Client: The surface my antibody Fv covers on a bacterial DUF488 domain-containing protein spans a helical face and neighboring loops, one rich in arginine.

Target: MTVRIVRLGTPRAADEGLRVGTVRRPPRGVPKSEFASRDFYDVWYPALSPSPELVAQALHATDEKQWRAFVRHFRKEMAEPDASRTLDLLAALSHQTNFSVGCYCEDEARCHRSVLRELLAERGAVID

Starting Fv: VH: QVQLVQSGAEVKKPGSSVKVSCKASGGTSTHLLIHWVRQAPGQGLEWMGIIISKYDAAYYNQRFKGRVTITADESTSTAYMELSSLRSEDTAVYYCARMGEDSDNLLISHVWGQGTLVTVSS VL: DIVMTQTPLSLSVTPGQPASISCRSSQSIDDFEDFYGLHWYLQKPGQSPQLLIYEISNRASGVPDRFSGSGSGTDFTLKISRVEAEDVGVYYCMQFSKGLYTFGQGTKLEIK

Consultant: Every structure and binding verdict here comes from computed predictions, not measurements. Numbering is sequential along each chain. Binder residues are marked heavy or light; the rest are the target's.

Client: What about heavy L107D/light Y101P? The leucine has no steady contact, and the tyrosine rests against H60.

Consultant: Predicted affinity rises, and both substitutions carry forward. The aspartate has no lasting partner and the proline only grazes H60, but heavy E101 gains salt bridges to R24 and R25, suggesting an indirect benefit.

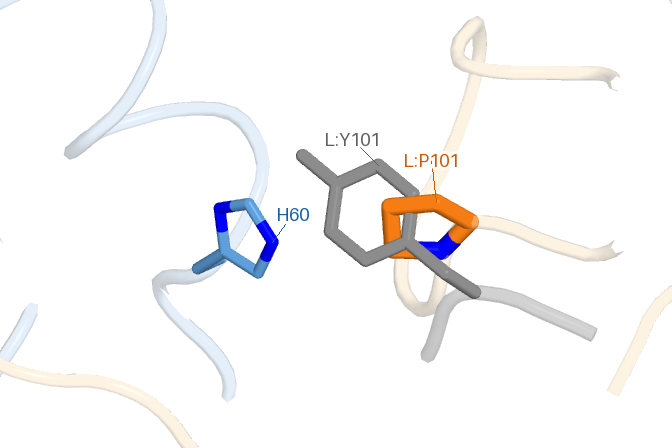
Light Y101P beside H60, with the old side chain gray, the new orange and target residues blue. Dashes in these pictures mark polar contacts in a single prediction; the discussion ignores those that don't recur across predictions.

Client: From there, heavy I52F/D102T? The isoleucine touches E53, A56 and Q57; the aspartate sits near like-charged E53.

Consultant: The calculation disfavors this mutant. Threonine removes that repulsion, but heavy F52, K54 and Y55 all lack the former packing against E53. Perhaps the ring fits poorly.

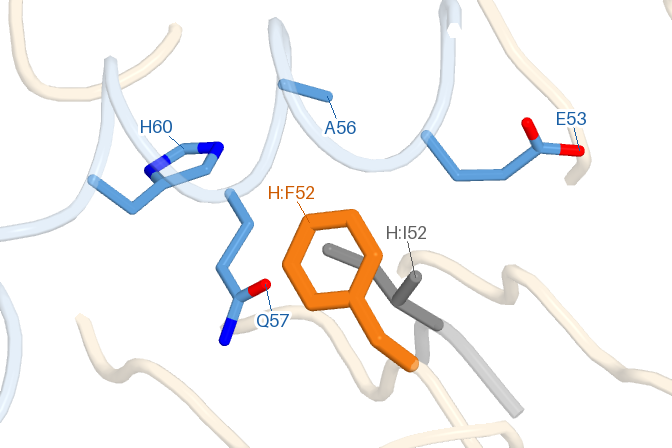
Heavy I52F with E53, A56, Q57 and H60.

Client: Heavy Y55T/Y59N? The first tyrosine contacts E53, L54 and H73 and hydrogen-bonds to E77. The second bonds to Q57 and touches H60 and Q66.

Consultant: The modelled interaction gets weaker. Threonine hydrogen-bonds to Q57 and asparagine to the H60 backbone, but these probably cannot replace two broad rings against the helices.

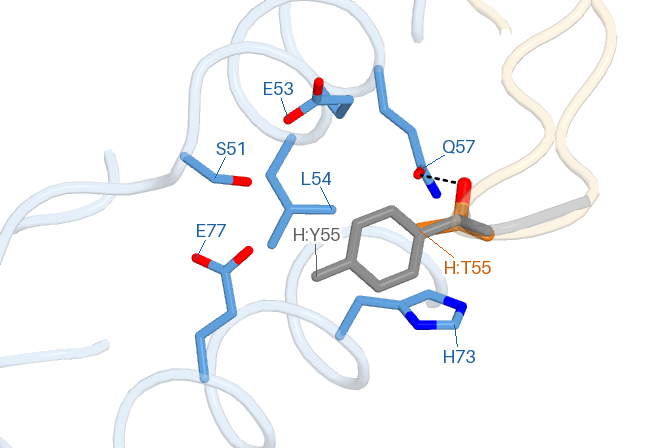
Heavy Y55T with E53, L54, Q57, H73 and E77.

Client: Heavy H31F/light E55D? The histidine brushes E53, and the glutamate forms salt bridges with R25 and R28.

Consultant: Predicted affinity falls sharply. Phenylalanine still only brushes E53, aspartate bridges R28 alone, and heavy E101 loses both its salt bridges. The shorter acid may not reach R25.

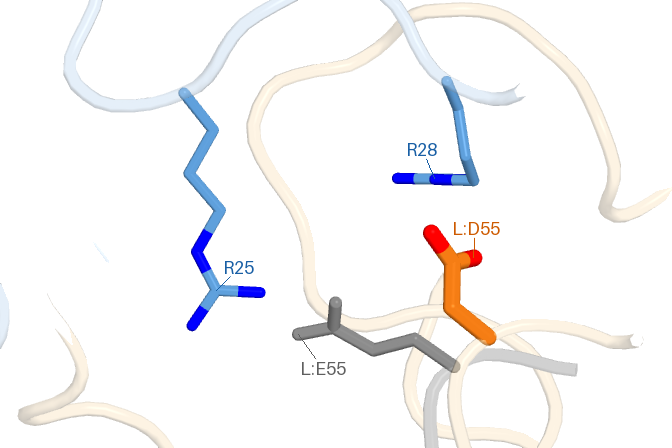
Light E55D with R25 and R28.

Client: Heavy S103D/light F35G? The serine hydrogen-bonds to E53, and the phenylalanine lies against V55.

Consultant: Predicted affinity is lower. Aspartate puts negative charge beside E53, and glycine has no steady contact. Repulsion, lost packing or both could be responsible.

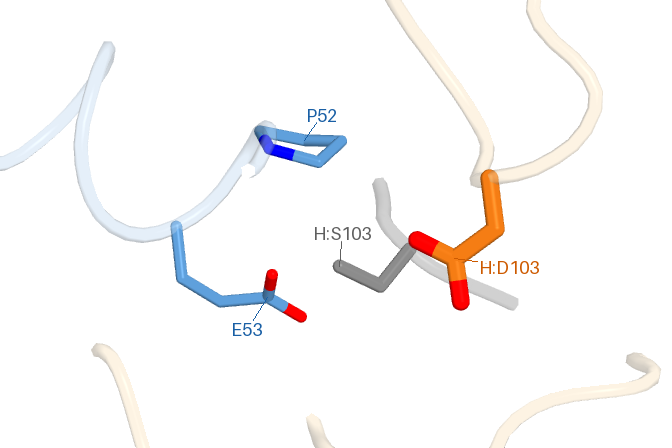
Heavy S103D near P52 and E53, with the old binder overlaid on the new pose.

Client: Heavy Y59S/light F96T? Both rings meet H60, and the tyrosine also engages Q57 and Q66.

Consultant: This pair is disfavored by the calculation. Serine scarcely reaches H60 and Q66, and threonine skims L59 and H60, probably leaving that histidine poorly enclosed.

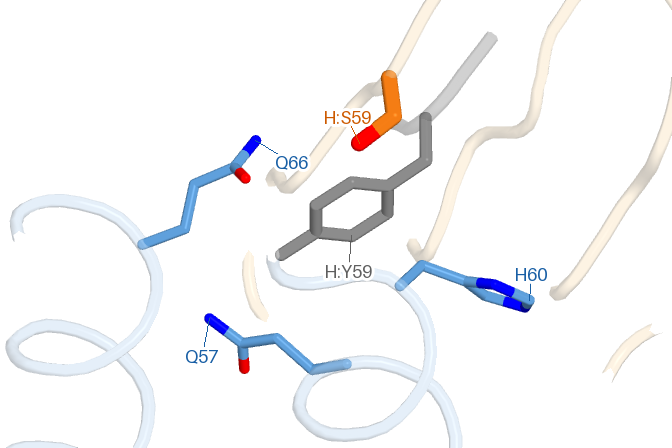
Heavy Y59S with Q57, H60 and Q66.

Client: And heavy A57V alone? The alanine just grazes Q57.

Consultant: The calculation favors it, making this the best design so far. Valine only brushes Q57 and H73, while heavy Y59 loses its packing against Q57, so the contacts do not explain the gain.

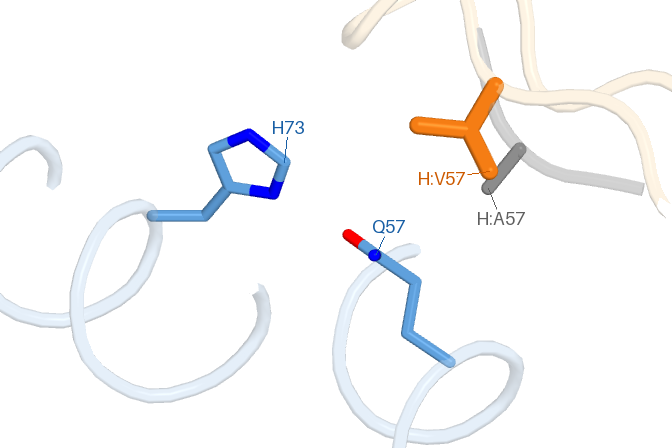
Heavy A57V with Q57 and H73.

Client: Light F32V/P101L? The phenylalanine nestles among V55, A58, L59, W67, F70 and C105; the proline grazes H60.

Consultant: The modelled interaction gets much weaker. Valine merely skims Y104, and leucine has no lasting contact. Uncovering that hydrophobic patch is a likely cost, though the proline may matter too.

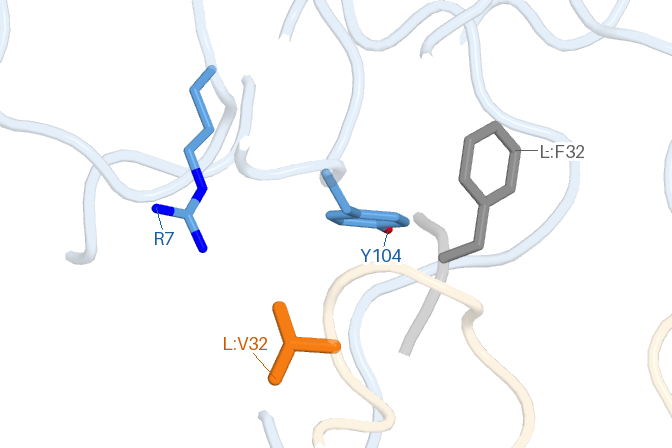
Light F32V with R7 and Y104, the old binder overlaid on the new pose.

Client: Heavy L106G/light F35L? The leucine lightly touches R24 and P52, and the phenylalanine lies against R24, R25 and V55.

Consultant: Predicted affinity is far lower. Glycine loses contact, and the new leucine only brushes R24, R28 and V55. A flat ring may suit these arginines better, and glycine may loosen its loop.

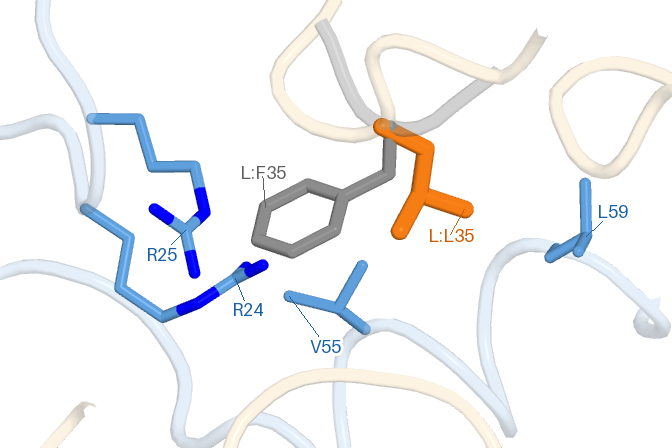
Light F35L with R24, R25, V55 and L59.

Client: What about heavy S103Y, replacing the serine that hydrogen-bonds to E53?

Consultant: Predicted affinity falls. Tyrosine lies against R25 instead, and heavy E101 loses its salt bridge there. As with aspartate, giving up the E53 bonds probably hurts.

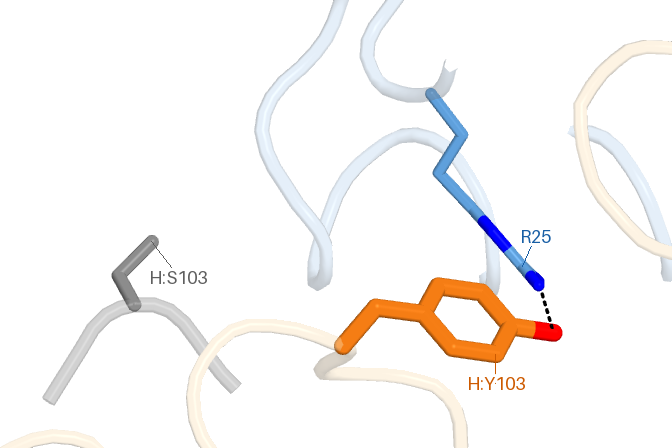
Heavy S103Y with R25, the old binder overlaid on the new pose.

Client: Heavy M99N/S109F? Neither original residue steadily touches the target.

Consultant: The modelled interaction gets stronger, so this becomes the best design so far. Neither replacement makes steady contact, but salt bridges form from heavy K54 to E53 and heavy D104 to R25, while heavy E101 loses its bridge to R25. The third heavy loop may settle differently.

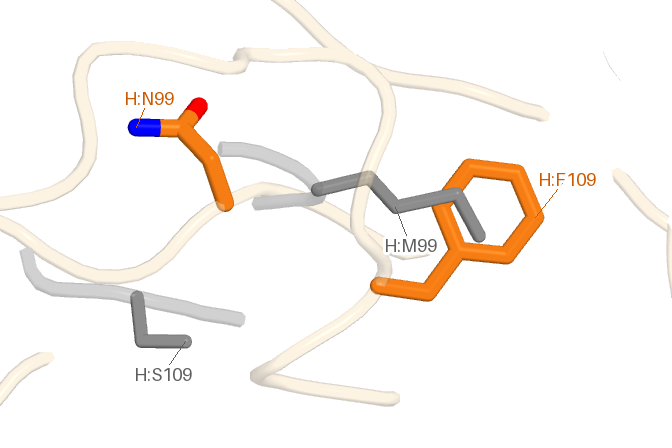
Heavy M99N/S109F, with no target residue near enough to draw.

Client: Light D34E/F35D? The aspartate touches P27 and Y104 and makes backbone-mediated hydrogen bonds with R25 and R28. The phenylalanine contacts R24, R25 and V55.

Consultant: The calculation disfavors the mutant. Glutamate bonds to the R24 backbone and the new aspartate bridges R24 and R25, but light F32 leaves V55, A58 and L59. The added charge pairs apparently cannot repay that packing.

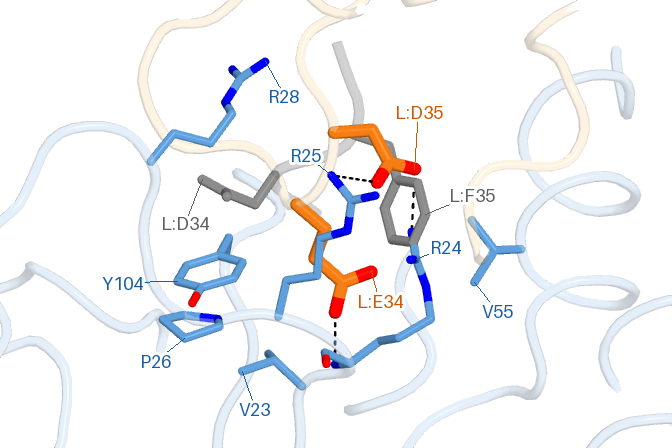
Light D34E/F35D with R24, R25, R28, V55 and Y104.

Client: Light F32G alone? That ring now covers V55, A58, L59 and C105.

Consultant: Predicted affinity is lower. Glycine hardly reaches R28, and light E33 loses hydrogen bonds to the Y104 and C105 backbones. The ring seems to both cover the patch and position its neighbor.

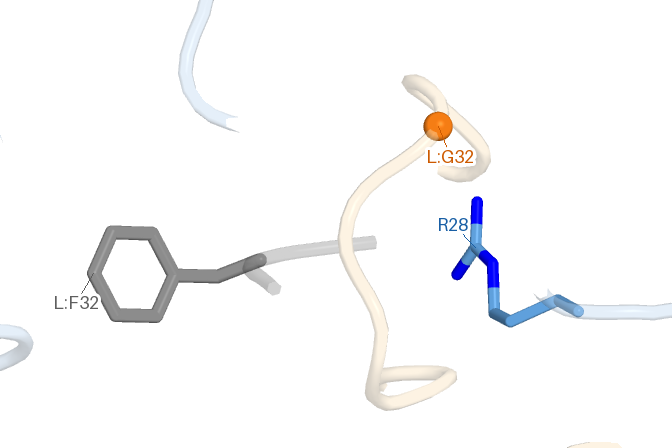
Light F32G with R28, the old binder overlaid on the new pose.

Client: Heavy D107L/light D34L? The heavy aspartate now hydrogen-bonds to H60; the light one engages R25, P27, R28 and Y104.

Consultant: Predicted affinity falls steeply. Heavy L107 rests against A56 and L59, but light L34 has no steady contact, and light F32 again leaves V55, A58 and L59. The lost hydrogen bonds may have held the loops in place.

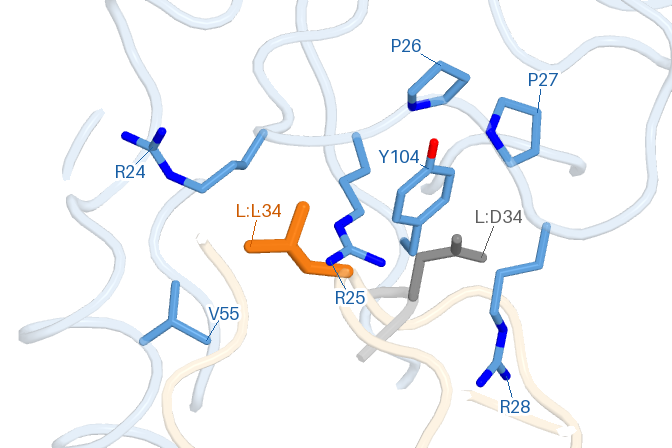
Light D34L with R25, P27, R28 and Y104.

Client: Which design ranks highest overall?

Consultant: The one carrying heavy A57V/M99N/L107D/S109F and light Y101P. Its predicted affinity is far higher than the starting Fv's, and its interface is confidently modelled.

Sequence: VH: QVQLVQSGAEVKKPGSSVKVSCKASGGTSTHLLIHWVRQAPGQGLEWMGIIISKYDVAYYNQRFKGRVTITADESTSTAYMELSSLRSEDTAVYYCARNGEDSDNLDIFHVWGQGTLVTVSS VL: DIVMTQTPLSLSVTPGQPASISCRSSQSIDDFEDFYGLHWYLQKPGQSPQLLIYEISNRASGVPDRFSGSGSGTDFTLKISRVEAEDVGVYYCMQFSKGLPTFGQGTKLEIK

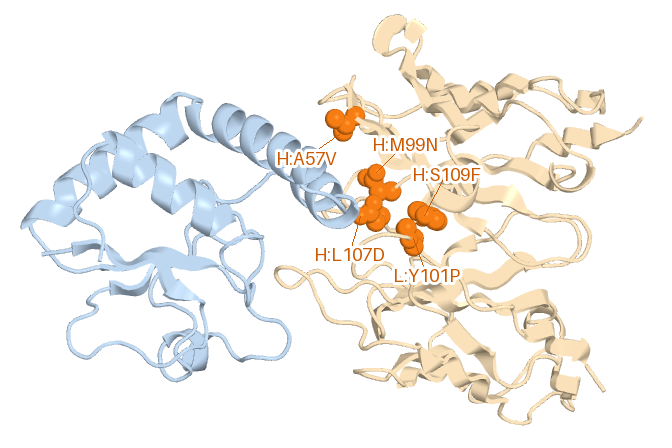
The final complex, with the target pale blue, the binder pale orange and side chains differing from the start as orange spheres.

Client: What does this target want from a binder?

Consultant: Along the helices, the predictions favor isoleucine at heavy 52, tyrosines at heavy 55 and 59, and a ring at light 96 beside H60. They also prefer small, neutral serine at heavy 103 and a hydrogen-bonding aspartate at heavy 107. Toward the loops, they favor phenylalanine at light 32 on the hydrophobic patch, another at light 35, and light D34 and E55 against R25 and R28.

Avoid shrinking those rings, placing another acid beside E53, or trading packing for salt bridges. Only heavy 57, where valine is favored over alanine, heavy 103 and light 32 are varied alone; the other preferences rest on paired substitutions and are less certain.